# Mutating a minibinder against a HicB family antitoxin

How can a small helical protein cover nonpolar side chains and exposed strands while accommodating the acidic residues beside them? That is the problem posed by this site on the HicB family antitoxin of a Priestia type II toxin-antitoxin system. All structures and outcomes here are computed, and none comes from measurement.

Target sequence: MNYVAVFYYEENGRIHVRFPSLIKAGFPASTGGNNKREALAAAKDVLAIVRDISEQDKKPLPNELKLEEVNVNRGFEDLAELLRIEIEYVVL

Starting binder: NPEPGITEEEQEARRANRRIIIRLFQLIGQNPELAPFRKYLSRDIFDLQDPEALRAFVRAWAAAQ

A model of the two together, with the target as the first chain:
């Protein structure tokens, strides 16, 4: 089980993580961390949690998203003062 | 893969809190009158992964209803 995650870096080093394919399918797959290691660990936890929610709610997980399907601009209008954005493939 | 510098018990507590946060985002998405609370949840997600901070947030939210 693997999905593309977008990492939004704030000026203070905080990192927001959002999974666009899961969000598009109606899973609120958002998390974060105070550094890259923490943010990646949180991202893996969210994938496990979303899998559990899919089973509990009887809501199917979307197919794996490809990079060309990612719209990074849509996920950060409510996040002020972003320093940079990274895209990474996260595997559970 | 556990986060560095924390115990298995702490990792499991953080996972439980992340689940609550995701369910809160679901609730907001399902109830348009709760939309104003989305920005607080998104802004404070880092602190809400701490169990005490999450409890304080939920209490403050309930009191504002």
């Amino acid at each position: 089980m693997n999905y593309v995650a977008v990492f939004y870096y704030e000026e203070n080093g905080r990192i927001h993580v959002r999974f666009p394919s899961l969000i598009k399918a109606g899973f609120p797959a958002s998390t974060g961390g105070n550094n890259k290691r923490e943010a990646l660990a949180a991202a893996k936890d969210v994938l496990a949690i979303v899998r559990d929610i899919s089973e509990q709610d009887k809501k199917p997980l979307p197919n794996e998203l490809k990079l060309e399907e990612v719209n990074v601009n849509r996920g950060f209008e409510d996040l002020a003062e972003l320093l940079r954005i990274e895209i990474e493939y996260v595997v559970l | 893969n556990p986060e560095p510098g924390i115990t298995e018990e702490e990792q499991e507590a953080r996972r439980a809190n992340r689940r609550i946060i995701i369910r809160l985002f679901q609730l907001i998405g399902q109830n348009p009158e709760l939309a104003p609370f989305r920005k607080y949840l998104s802004r404070d997600i880092f602190d809400l992964q701490d169990p005490e901070a999450l409890r304080a947030f939920v209490r403050a939210w309930a009191a504002a209803q």

Each step mutates the parent sequence, meaning the best design so far, and is judged against it. Residues belong to the binder unless assigned to the target.

1. What does R43K do in helix 2, where arginine only grazes target R14? The variant scores level with the parent sequence, which stays. Lysine keeps both the charge and the glancing contact, and R18 loses its packing against target D45 at no evident cost.

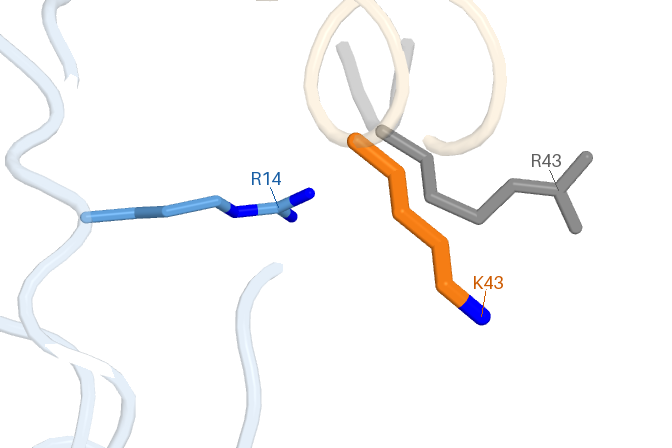
R43K beside target R14, with the old side chain gray, the new one orange and target residues blue. Here and below, any dashes link polar atoms that lie close in one sampled model; a bond that most other predictions lack is treated as absent in the text.

2. Neither loop residue I6 nor D44 in helix 2 touches the target steadily, so how does I6F+D44H fare? It is superior by the score and becomes the parent sequence. F6 brushes target E38, H44 makes no lasting contact, and I45 now also rests against target S30. Neither mutation can be credited alone.

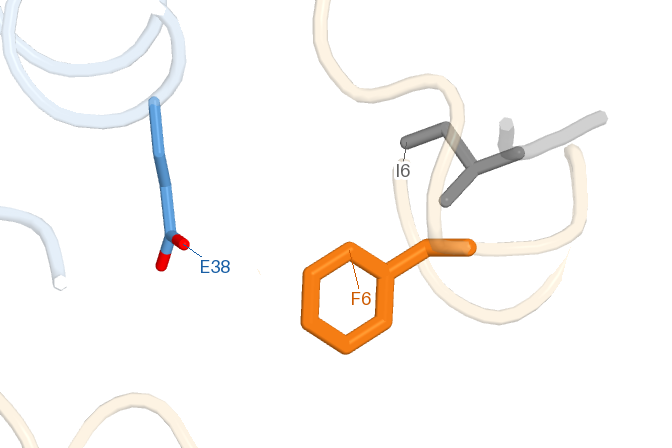
I6F with target E38.

3. R19 in helix 1 lies against target I49 and forms a salt bridge with target D52, while F46 in helix 2 covers target R14, H16, G32 and G33. What follows from R19G+F46V? It scores far below the parent sequence. No reliable binding arrangement is predicted, perhaps because both helices give up contacts at once.

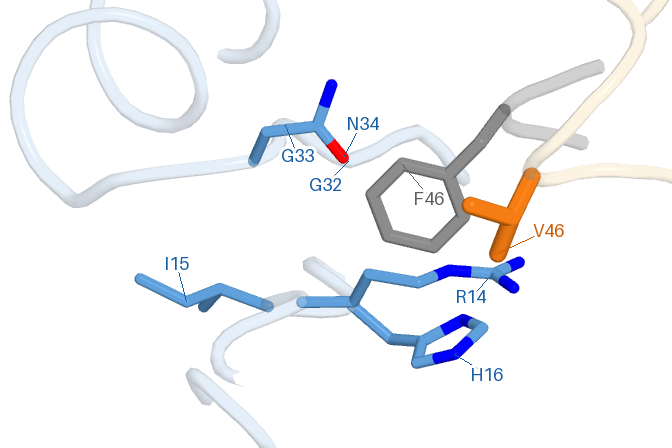
F46V laid onto the earlier design's pose, with target R14, I15, H16, G32 and G33.

4. Q26 in helix 1 sits against target P28. How is Q26H received? The calculation strongly disfavors it and cannot place the binder with confidence. A rigid ring may fit here less readily than glutamine's flexible chain and amide.

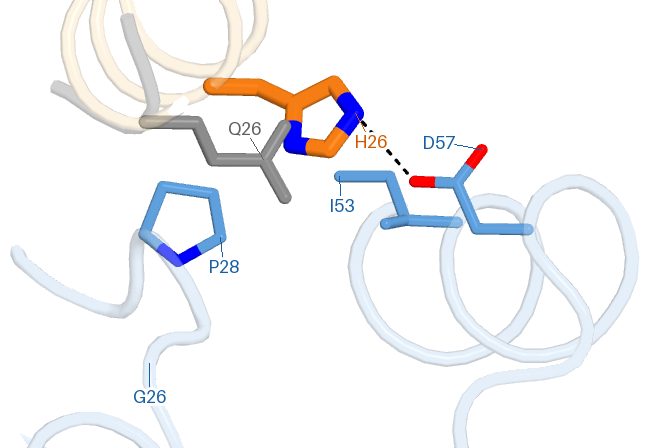
Q26H with target P28, I53 and D57.

5. What happens when K39D reverses a charge in helix 2 that lightly touches target D78? The score is essentially unchanged, and K39 stays. Aspartate has no steady partner, suggesting that the original contact contributes little.

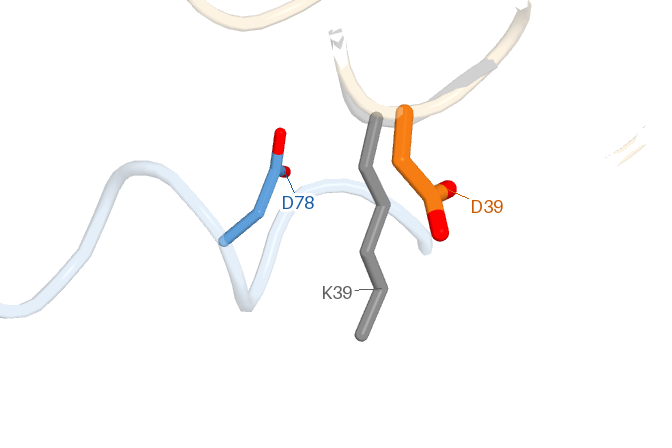
K39D with target D78.

6. Loop residue E3 rests on target A41, near the like charge of target E38. What does E3F bring? It ties with the parent sequence and is not kept. Phenylalanine packs against both residues, and R38 gains a salt bridge with target D78, but the added contacts yield no computed advantage.

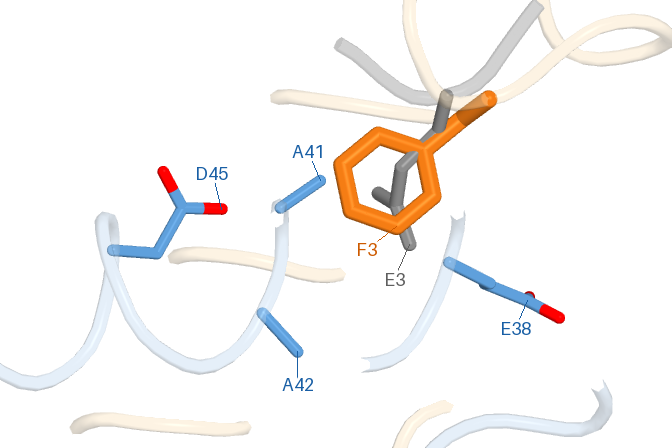
E3F with target E38, A41, A42 and D45.

7. How does E3H, replacing the same glutamate beside target E38 and A41, compare? It is inferior by the score. Histidine touches the same two residues as phenylalanine, so the contacts do not explain the difference.

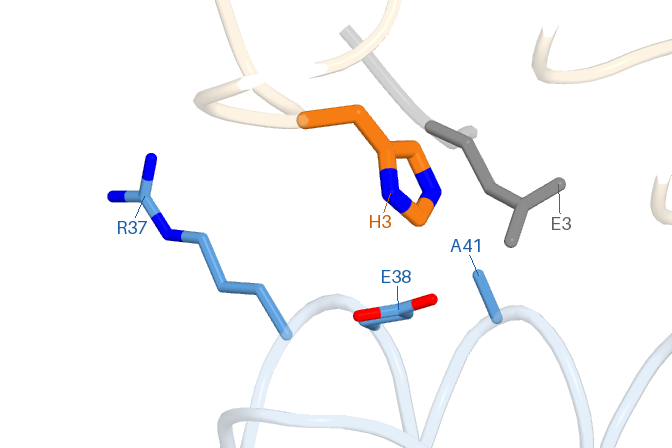
E3H with target R37, E38 and A41.

8. What if R19N alone replaces the arginine that meets target I49 and D52? The variant scores far below the parent sequence, and its placement becomes uncertain. Asparagine is short and neutral, so it probably cannot supply arginine's combination of reach and charge.

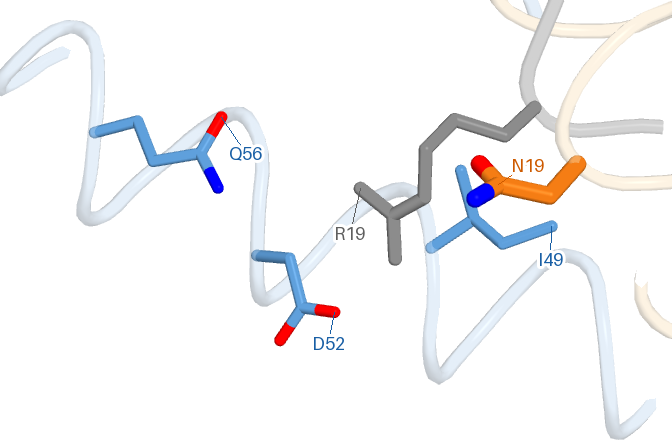
R19N with target I49, D52 and Q56.

9. R15 in helix 1 leans on target D45, and S42 in helix 2 skims target H16, R18, D78 and L79. Where does R15N+S42Q rank? It is disfavored by the calculation. N15 still meets target D45, and Q42 grazes target H16, R18 and G75. Q11 gains a hydrogen bond to target D45, while I22 loses contact with target V46. Removing a positive charge near an aspartate may matter, though either mutation could be responsible.

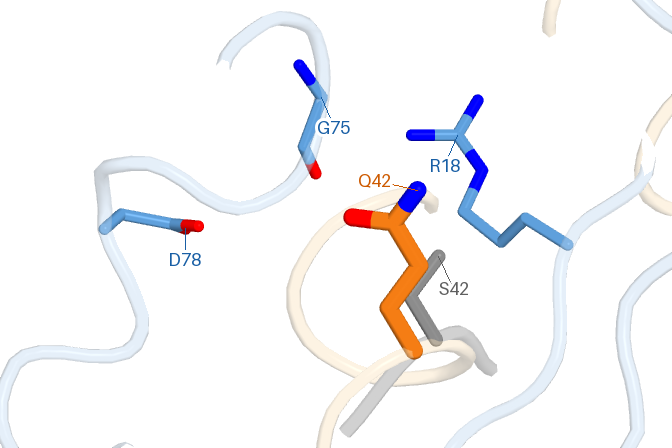
S42Q with target R18, G75 and D78.

10. What comes of E3V+S42L, which changes that lightly engaged serine and the glutamate resting on target A41? The pair scores below the parent sequence. V3 no longer packs against target A41 and only brushes target E38, while L42 has faint contact with target H16, R18 and S30. Neither nonpolar side chain seems to find a snug seat, but their effects cannot be separated.

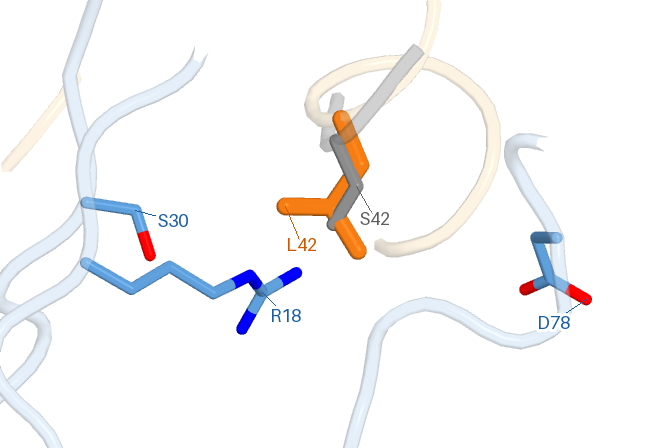
S42L with target R18, S30 and D78.

11. The binder's R18, in helix 1, packs against target A42 and D45 and forms a salt bridge with the latter. What does R18E do? It is far inferior by the score, with no dependable complex predicted. The likely cause is that attraction to the aspartate turns into repulsion.

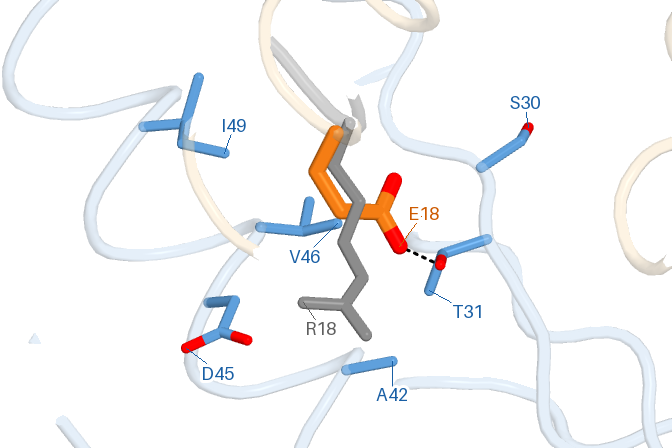
R18E with target A42, D45, V46 and I49.

12. F25 in helix 1 spans target P28 and S30. How does F25I fare? It scores below the parent sequence. Isoleucine keeps only the contact with target P28, suggesting that the broader ring covers this patch better.

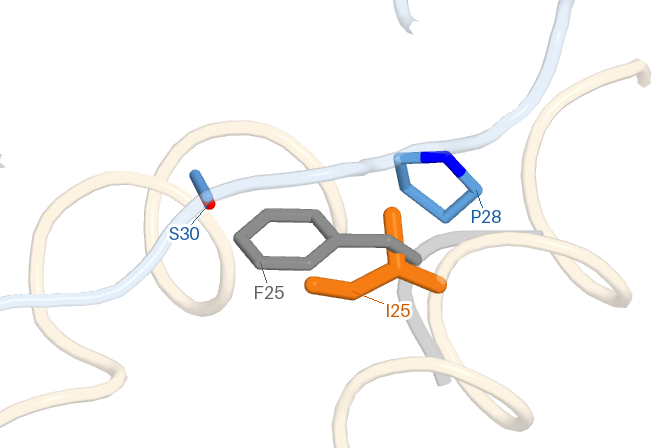
F25I with target P28 and S30.

13. What does the same exchange do as F46I, where the ring lies over target R14, H16, G32 and G33? It scores far above the parent sequence and is carried forward. Isoleucine retains these contacts and adds target I15, which phenylalanine also reaches in the starting binder. The gain may therefore lie in how closely its branched shape fits the strands. The smaller valine of step 3 comes paired with R19G, so its own effect is unknown.

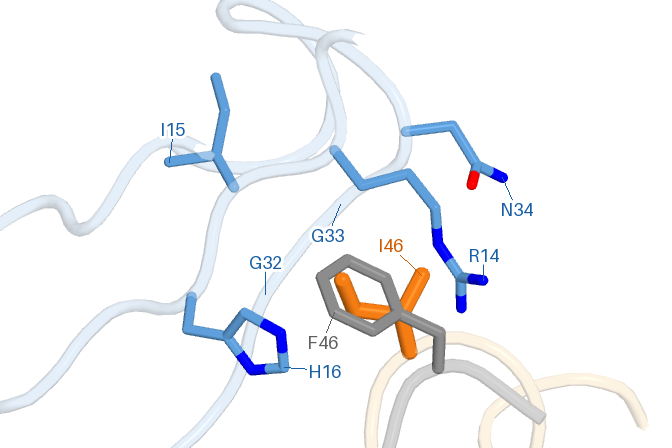
F46I with target R14, I15, H16, G32 and G33.

14. Neighboring I45 sits on target S30 and T31. What is the effect of I45D? The calculation disfavors it heavily, and the binder finds no convincing position. Pressing a carboxylate against this strand probably costs hydration as well as nonpolar packing.

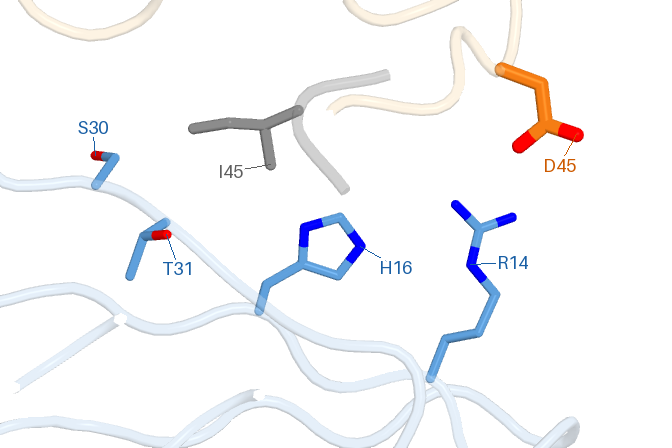
I45D laid onto the earlier design's pose, with target R14, H16, S30 and T31.

15. Q49 in helix 2 forms a hydrogen bond with the backbone of target G32. How does Q49R compare? It is far inferior by the score and gives no trustworthy binding geometry. Arginine can donate hydrogen bonds too, but its length and charge may not suit a spot that accommodates a neutral amide.

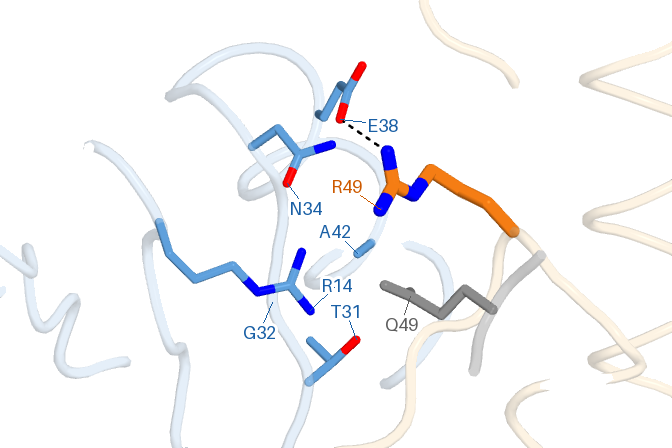
Q49R with target R14, T31, G32 and N34.

16. K39 has no steady target contact in the current parent sequence. What does K39R change? The variant scores far below the parent sequence. Arginine also lacks a partner, yet the binder shifts and P4 loses contact with target R37. The local contacts do not explain so large an effect.

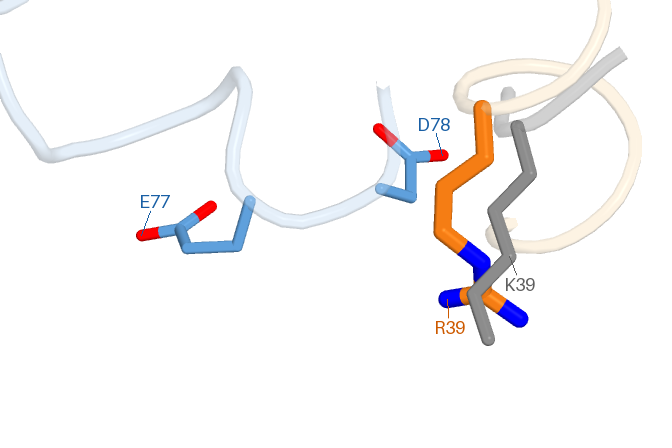
K39R with target E77 and D78.

17. Loop residue P4 rests against target R37. What results from P4D? The calculation rates it about equal, so proline stays. D4 forms a salt bridge with target R37, I22 reaches target I53, and S42 forms a hydrogen bond with target D78. These gains may merely offset the loss of proline's packing and rigidity.

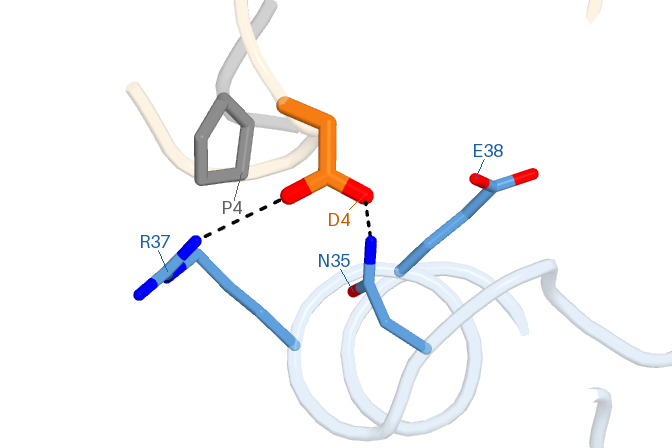
P4D with target N35, R37 and E38.

18. R19 now lies against target I49 without its earlier salt bridge. How does R19M fare? It is strongly disfavored by the calculation. The binder shifts, and methionine meets target I53 instead. Together with the glycine and asparagine variants, this suggests that length alone is insufficient and that arginine's charge helps position the binder along the acidic target helix.

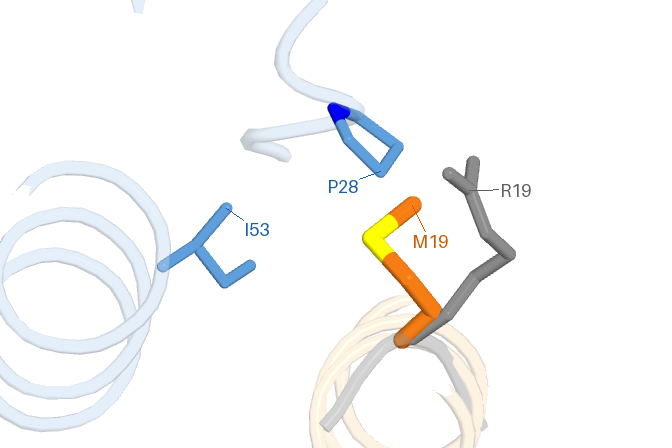
R19M with target P28 and I53, the old binder laid onto the new pose.

The best design overall carries I6F+D44H+F46I. It scores far above the starting binder, and its interface is predicted with confidence.

Final binder: NPEPGFTEEEQEARRANRRIIIRLFQLIGQNPELAPFRKYLSRHIIDLQDPEALRAFVRAWAAAQ

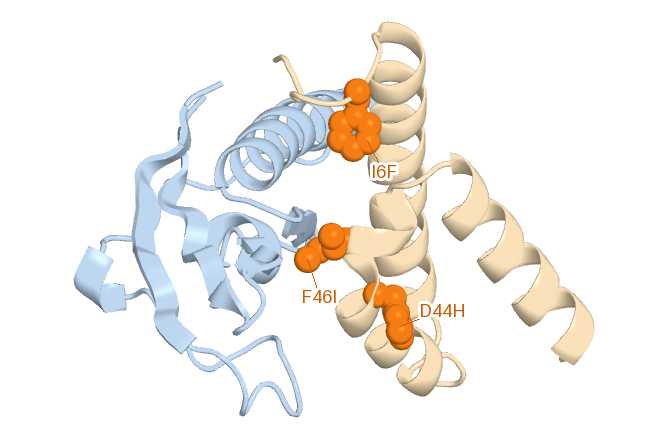
The whole final complex, with the target pale blue, the binder pale orange and the side chains that differ from the start as orange spheres.

What does this target want from a binder? On helix 1, the predictions favor long, positive side chains facing the acidic target helix, especially R18 at target D45 and R19 over target I49. Beside them, I22 covers target P28, V46 and I49, while aromatic F25 and flexible Q26 meet target P28. On helix 2, they favor branched nonpolar side chains against the target strands, with I45 on target S30 and T31 and I46 across target R14 to H16, G32 and G33. The neutral amide of Q49 adds a hydrogen bond to the target backbone.

The predictions argue against acidic residues at binder positions 18 and 45, neutral replacements for R19, histidine at 26, and arginine at 39 or 49. Extra contacts from loop positions 3 and 4 bring no predicted benefit.